Client: How does a small helical binder cover a surface where greasy side chains lie among charged ones, without burying a charge unpaired? The target is a bacterial CopG family transcriptional regulator.

Target sequence: MAKKVTISIPDMLHEKLETWRESFNLSKMFQDAVVEAIQRKEEFQKRIREDLDLGQIIERLRSEKMQSETNSLEAGKNDGIRWAKTAHYDDLQYALHWSDLENAAKDSILGHYFTTNASLSRLLQSNTYCDPKYALSYLNGWKQGVEQFWEEIREKL

Starting binder: SNEEARVKKLLLSFVYAQIKKILQREFGGKLSDEEIEEETQGYMKIAEEMDPDTLMVLLQKLMNQ

A model of the two together, with the target as the first chain:
């Protein structure tokens, strides 16, 4: 059975939009991200060859990682409590039943809050040693903070 | 690992949000919401193949626009 090759209007429009860009270039950003990620790996490999004390460095970094995860959890909890104090009731109930943390930025109700949140933005924009696991710890904390607030007030409603 | 997959999914959700925001800002009066969504998904097919380190760099670039 012969299949037709369908070229969608968005695909052709995409190529046209790429040629009209004046203020940004998404394709270049993707390319630059790949190049930069490779350069970071090459620089790390060079430093390993130049640093004979890698074992001690790894142990220190493991300790700092655990402390940073705990700090991110606490920051999330504080922000979750703060958010819950000013949330509309329907949004609070939504957040209490929400558990899809991996899709936080896409969430129809909460996504705007998370994409504009300063604490989470800093975790995602760290230069060299950003560990995205800290963002998950933050979100777990945030959920815990909302739940803690609800537990403190629900009997009074 | 399972945690690595969760982290990658979280990163992709932020990449999606940033790309959509950029396209809405640049083409919101010229493209329908459906056209913007389809264009966003085209970029996401590329992003989904990236490792987390590359996604972090991409996200940093997207957020600095």
């Amino acid at each position: 059975m012969a299949k037709k090759v369908t070229i969608s209007i968005p695909d052709m429009l995409h190529e046209k939009l790429e040629t009209w860009r004046e203020s940004f270039n998404l394709s270049k950003m993707f390319q630059d991200a790949v190049v930069e990620a490779i350069q970071r790996k090459e620089e790390f490999q060079k430093r390993i060859r130049e640093d004979l004390d890698l074992g001690q460095i790894i142990e220190r970094l493991r300790s700092e990682k655990m402390q940073s995860e705990t700090n991110s959890l606490e920051a999330g909890k504080n922000d979750g409590i703060r958010w819950a104090k000013t949330a509309h009731y329907d949004d609070l109930q939504y957040a209490l039943h929400w558990s899809d943390l991996e899709n936080a930025a896409k969430d129809s109700i909460l996504g705007h809050y998370f994409t504009t949140n300063a604490s989470l933005s800093r975790l995602l924009q760290s230069n060299t040693y950003c560990d995205p696991k800290y963002a998950l710890s933050y979100l777990n904390g945030w959920k815990q903070g909302v739940e803690q607030f609800w537990e403190e007030i629900r009997e009074k409603l | 690992s399972n945690e690595e997959a969760r982290v990658k999914k979280l990163l992709l959700s932020f990449v999606y949000a940033q790309i959509k925001k950029i396209l809405q800002r640049e083409f919101g009066g010229k493209l329908s919401d459906e056209e913007i969504e389809e264009e966003t998904q085209g970029y996401m097919k590329i992003a989904e193949e990236m490792d987390p380190d590359t996604l972090m760099v991409l996200l940093q670039k997207l957020m600095n626009q």

Consultant: The binder's first helix lays L10 against target A135, L136 and L139, and F14 against target F114, L120 and L124. Its second helix covers target F30, and its third passes target E36 and R40. All structures and binding effects here are computed, not measured. Each step changes binder residues in the baseline, the best design so far.

Client: Is L11F with K61R predicted to improve on the start?

Consultant: No, roughly equal, so neither is kept. F11 adds target A135 to its contact with P132. R61 keeps the salt bridge to target E36 and adds one to D32, without a clear net benefit.

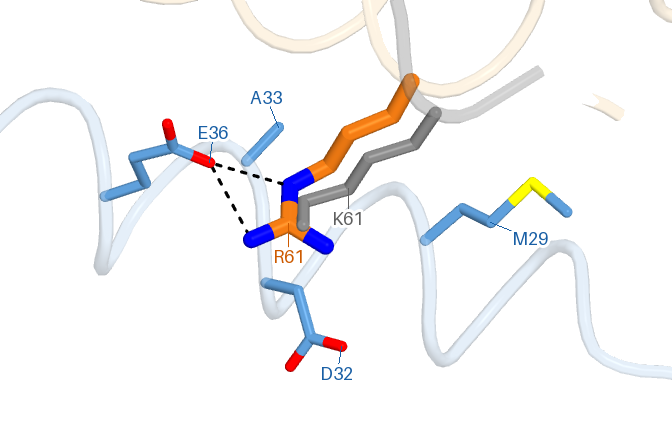
K61R near target D32 and E36, with the old side chain gray, the new one orange and target residues blue. Each close-up shows one of several predicted models, with close polar atoms joined by dashes; a bond that most other predictions lack is treated as absent in the text.

Client: Would E35K with E39D make the complex more or less stable?

Consultant: About equally stable in the prediction, so the baseline stands. Position 35 loses a glancing contact with target L13, while position 39 trades faint contacts with target P10 and H14 for W20. Neither glutamate seems to hold much.

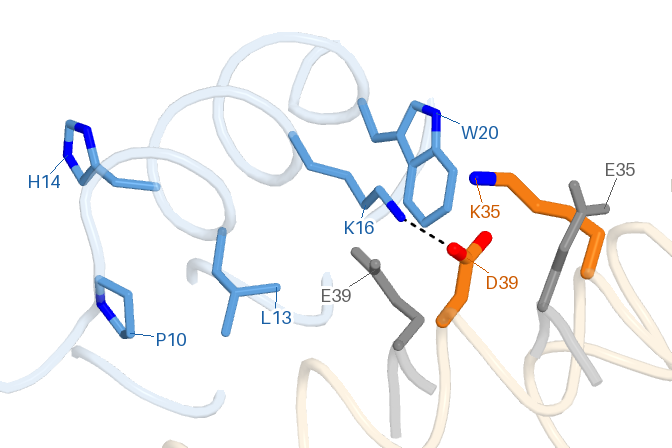
E39D and E35K near target P10, L13, H14 and W20.

Client: What's the verdict on L10K with N64L?

Consultant: Unfavourable, with far weaker predicted binding and no reliable placement of the binder. N64 only grazes target Q125, whereas L10 nestles against target A135, L136 and L139. Burying lysine's charge there is the likelier cause.

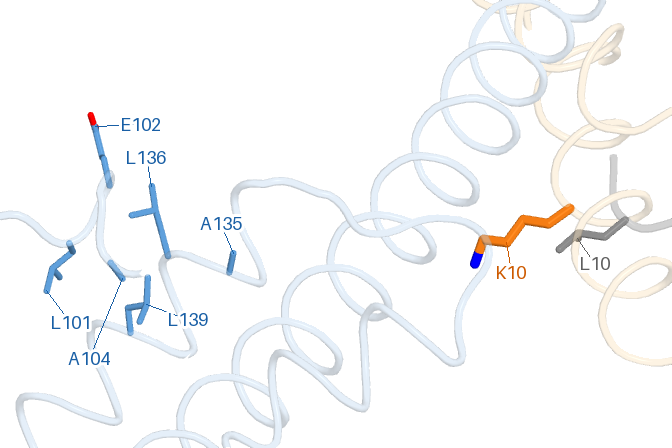
L10K near target E102, A135, L136 and L139.

Client: Does L10R with Y16D improve on the baseline?

Consultant: No, a large predicted step backward, leaving the pose uncertain. Arginine brings charge to the same greasy patch, and aspartate removes the ring lying against target K106. Either could hurt.

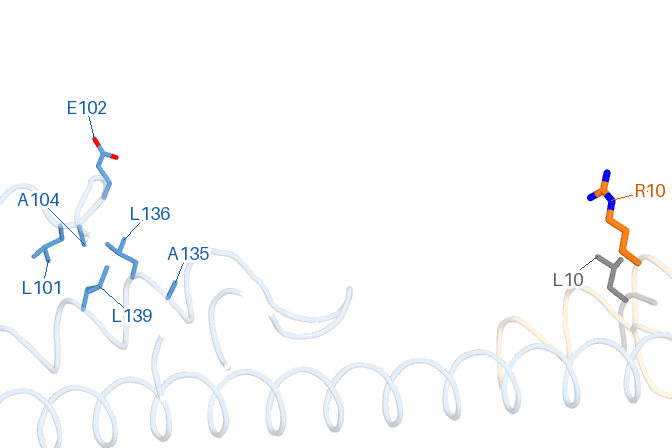
L10R near target E102, A135, L136 and L139.

Client: With Y43F and L59Y, is the complex more or less stable?

Consultant: About equally stable as modelled, and neither is kept. F43 retains target L26 and F30 and adds L17, suggesting the hydroxyl is dispensable. Y59 retains target L124 and reaches Q125.

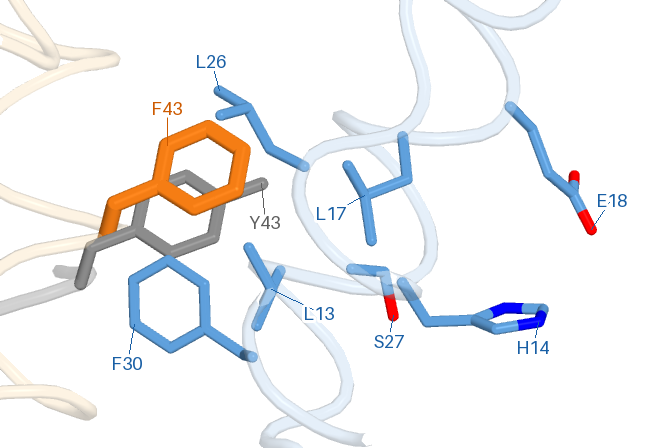
Y43F near target L17, L26 and F30.

Client: How do you judge K9Y with F27M?

Consultant: Unfavourable: predicted binding is far weaker. In the baseline, K9 lies against target E102 and F27 against target L17. Losing a positive charge beside a glutamate may matter, but with no trustworthy new pose, the contacts cannot settle the cause.

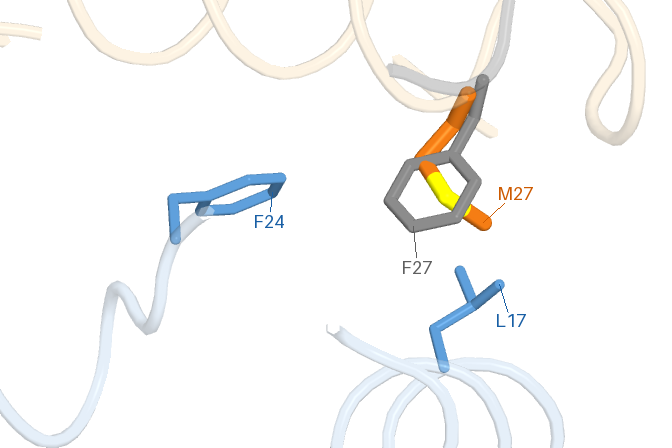
F27M, overlaid on the earlier design's pose, near target L17 and F24.

Client: Is L10K with A47L an improvement?

Consultant: No, it is predicted to be far worse, with no settled pose. Lysine again faces the nonpolar patch, and leucine may crowd target F30, which the small A47 already touches.

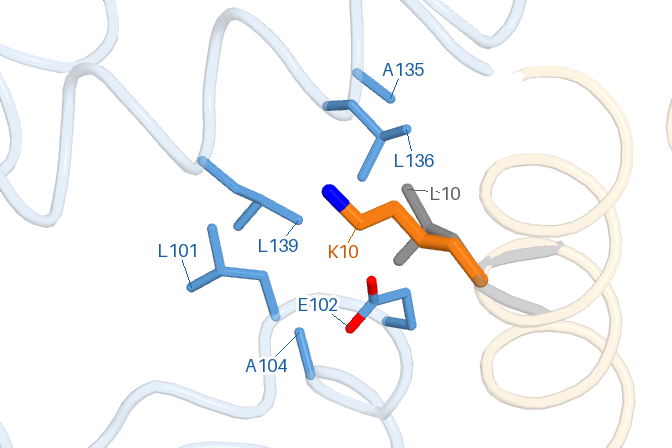
L10K, overlaid on the earlier design's pose, near target A135, L136 and L139.

Client: Would L10W with M63Q stabilize or destabilize the complex?

Consultant: It is computed to be far less stable, and its placement is uncertain. Tryptophan is hydrophobic but may be too large for leucine's place. Glutamine also puts a polar amide where M63 meets target S121, L124 and Q125.

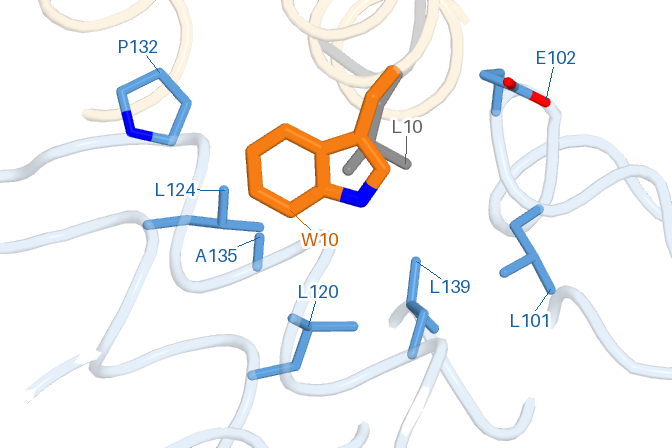
L10W, overlaid on the earlier design's pose, near target L124, A135 and L139.

Client: What's the verdict on F27L with L62Y?

Consultant: Neutral: predicted binding is about unchanged, and the baseline stays. Position 27 shifts from target L17 to F24. Where L62 only brushes the target, Y62 lies against its M29, D32 and A33 and hydrogen bonds to E36. Binder Q60 loses its hydrogen bond to target R40, and binder K61 loses contacts too, perhaps cancelling the gain.

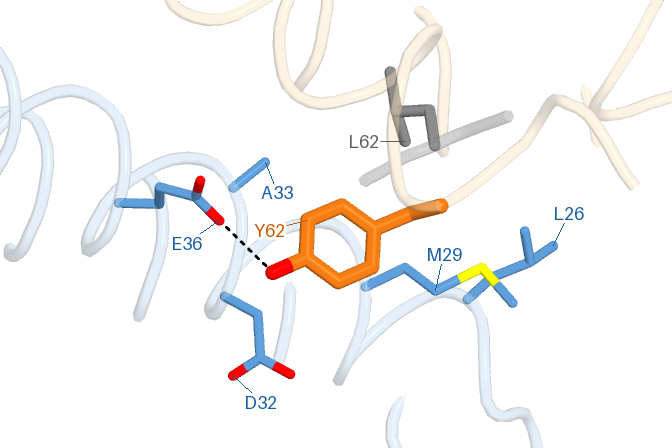
L62Y near target M29, D32, A33 and E36.

Client: Does L10F with I46M beat the baseline?

Consultant: No, a predicted step backward. F10 reaches further, to target L124 and P132, but loses the backbone hydrogen bond to target E102. M46 still meets target F30. Elsewhere, binder K9 gains a salt bridge to target D100, while binder D51 loses one to target K41. The ring may be nudging the binder out of position.

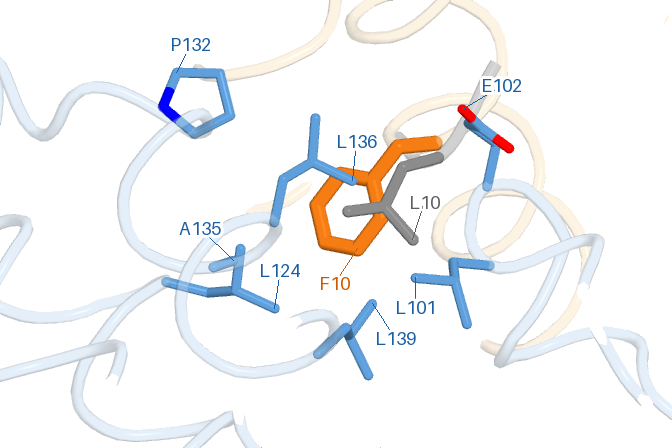
L10F near target E102, L124, P132 and L136.

Client: Is the complex more or less stable with L31R and E39W?

Consultant: About equally stable, by prediction, so neither is kept. R31 gives up leucine's contact with target L13, while W39 finds target E22. This region appears tolerant of quite different side chains.

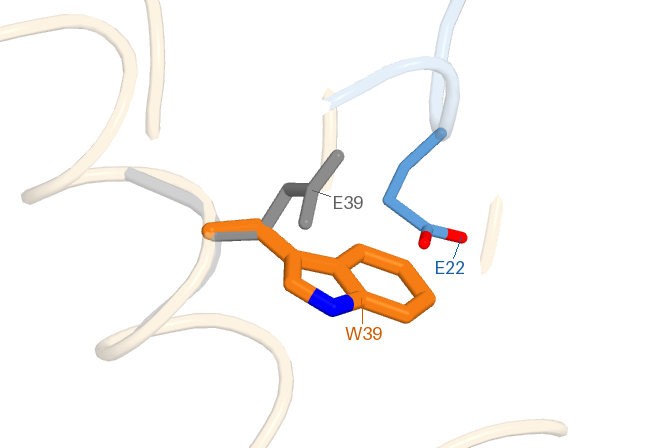
E39W near target E22, with the old binder overlaid on the new pose.

Client: Your verdict on F14D with A17S?

Consultant: Unfavourable, with far weaker expected binding and no dependable pose. F14 sits among target A105, F114, L120 and L124, where aspartate would shed water without finding a countercharge. A17 only skims target A105 and T115, so I suspect the lost ring more.

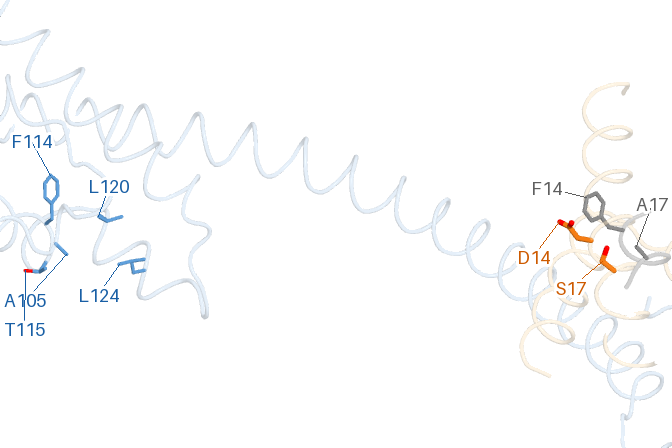
F14D and A17S near target A105, F114, T115, L120 and L124.

Client: Is V57E with Q60S an improvement?

Consultant: Yes, a large predicted improvement, and both enter the baseline. V57 merely rests against target R40, whereas E57 forms a salt bridge with it and a hydrogen bond to target S126, despite the like charge of target E36 nearby. S60 gives up glutamine's hydrogen bond to R40, keeps the one to the S126 backbone and adds another to that residue. The shorter serine may free the arginine for glutamate, but neither change is tested alone.

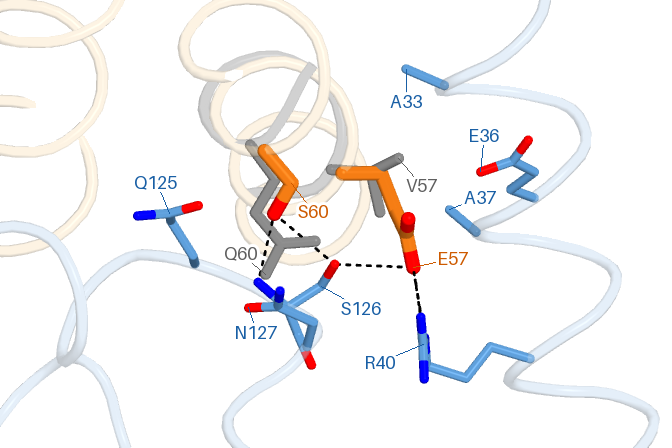
V57E and Q60S near target E36, R40, Q125 and S126.

Client: Would F27L with E35Y make that complex more or less stable?

Consultant: About equally stable in the model, so neither is kept. Position 27 exchanges target W20 and F24 for T19 and E22. Y35 just grazes target K16 and W20, where glutamate has no lasting contact. Again, position 27 seems not to need its ring.

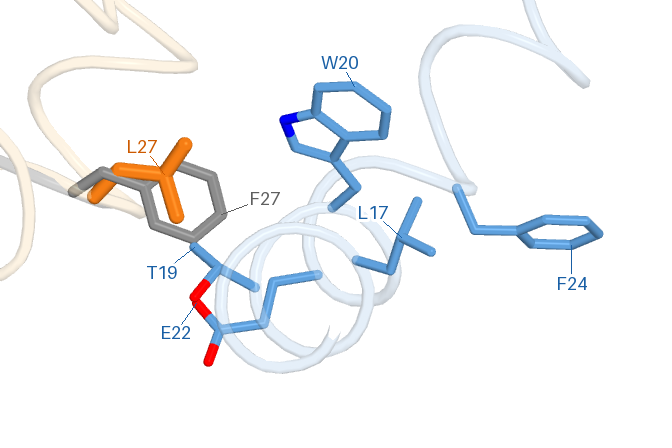
F27L near target T19, W20, E22 and F24.

Client: What's the verdict on L10I with I19T?

Consultant: Favourable: predicted binding improves, and both join the baseline. I10 keeps target A135, L136 and L139, though it loses target L124 and the backbone hydrogen bond to E102. T19 largely withdraws from target F30. Meanwhile, binder E3 gains a salt bridge to target K133, and binder S13 and F14 reach target A105 and T115 respectively. The helix may seat better, though the credit cannot be divided.

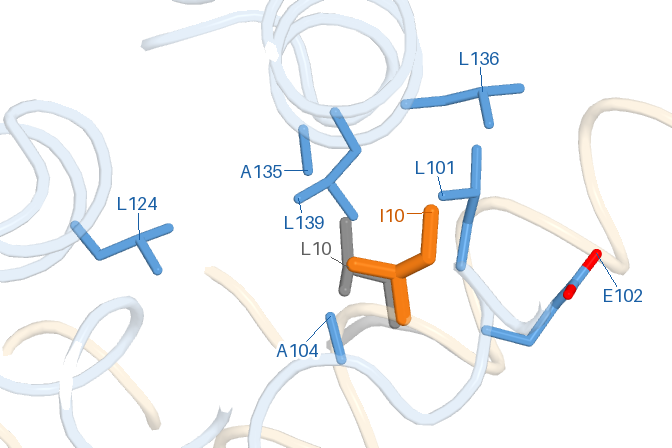
L10I near target E102, A135, L136 and L139.

Client: Does F14D with K61Y improve on this baseline?

Consultant: No, a large predicted step backward, with no reliable pose. Aspartate again replaces a ring in nonpolar surroundings, and tyrosine cannot reproduce K61's salt bridge to target E36.

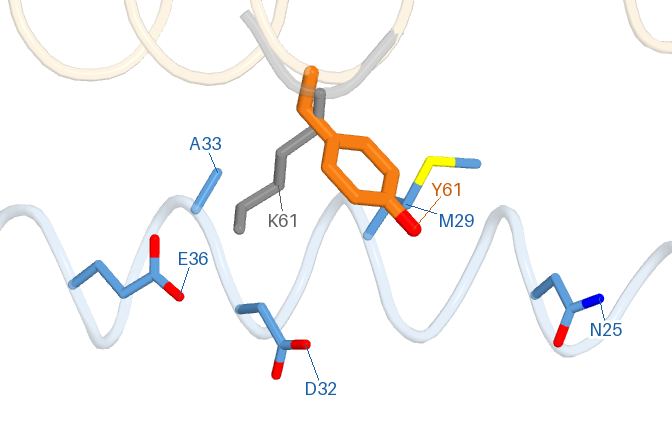
K61Y, overlaid on the earlier design's pose, near target M29, D32 and E36.

Client: What do R6F and L59V do to the complex's stability?

Consultant: They are predicted to lower it. F6 still touches target E102 and L136 and adds L101, but arginine's salt bridge to E102 is gone. V59 keeps target L124, so the lost charge pair is the more visible explanation.

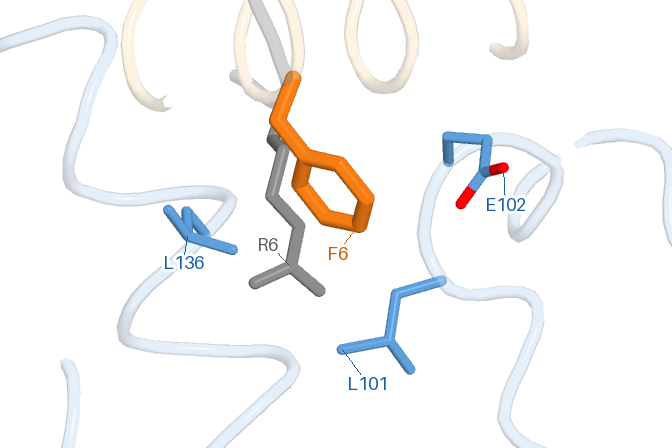
R6F near target L101, E102 and L136.

Client: How do you judge K30M with M56F?

Consultant: Unfavourable, with weaker predicted binding. Position 30 moves from target W20 to K16, and F56 meets the same target L124, C130 and P132 as methionine. A rigid ring may fit less well, but the contacts give no clear explanation.

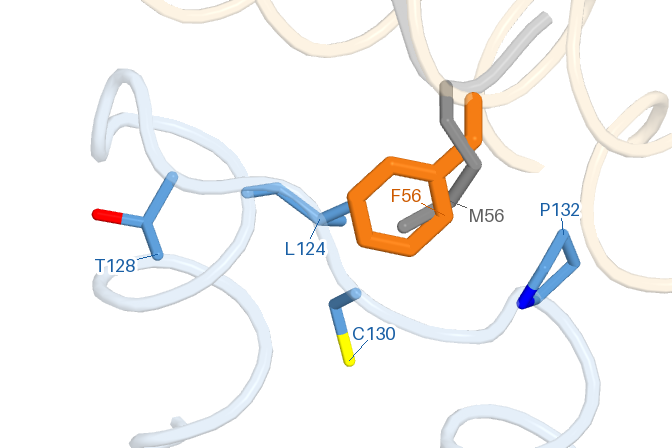
M56F near target L124, C130 and P132.

Client: Is V7F with L11A an improvement?

Consultant: No, it is predicted to be far worse. F7 keeps target P132 but trades K133 and L136 for A135, and A11 loses leucine's light contacts. Binder P52 and M56 also leave target P132, suggesting that the redistributed bulk disturbs the neighbouring helix.

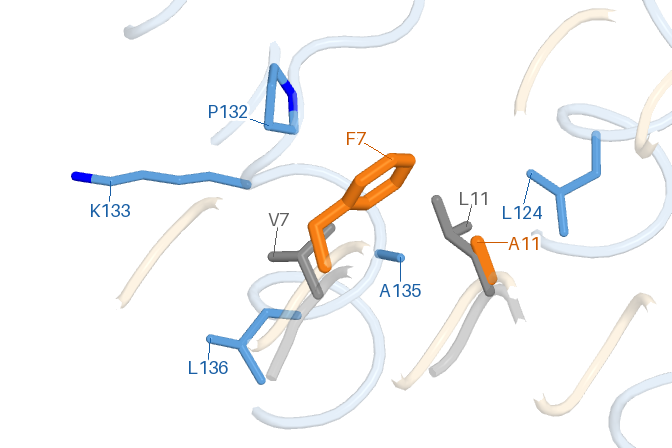
V7F and L11A near target P132, K133, A135 and L136.

Client: Which design is best overall?

Consultant: The one carrying L10I, I19T, V57E and Q60S. It is predicted to bind far better than the start, with a confidently modelled interface.

Final binder: SNEEARVKKILLSFVYAQTKKILQREFGGKLSDEEIEEETQGYMKIAEEMDPDTLMELLSKLMNQ

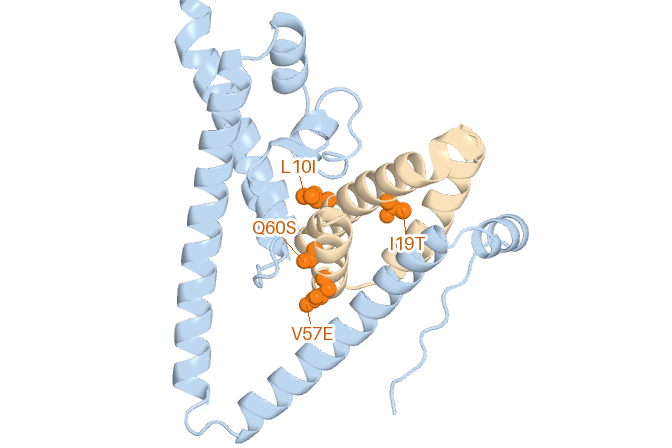
The whole final complex, with the target pale blue, the binder pale orange and side chains that differ from the start as orange spheres.

Client: So what does this target want from a binder?

Consultant: The predictions favor hydrophobic anchors flanked by matched charges, though paired changes make each position's role an inference. On the binder's first helix, that means isoleucine or leucine at 10, phenylalanine at 14, compact V7 beside L11, and R6 paired with target E102. On the third, they favor E57 with S60, facing target R40 and S126, and probably flexible methionine at 56. Binder Y43 and I46 cover target F30, while the changes tried at binder 31, 35 and 39 make little difference. Avoid charge at 10 or 14, and be wary of rings at 6, 7, 10 and 56: touching more of the target does not by itself improve predicted binding.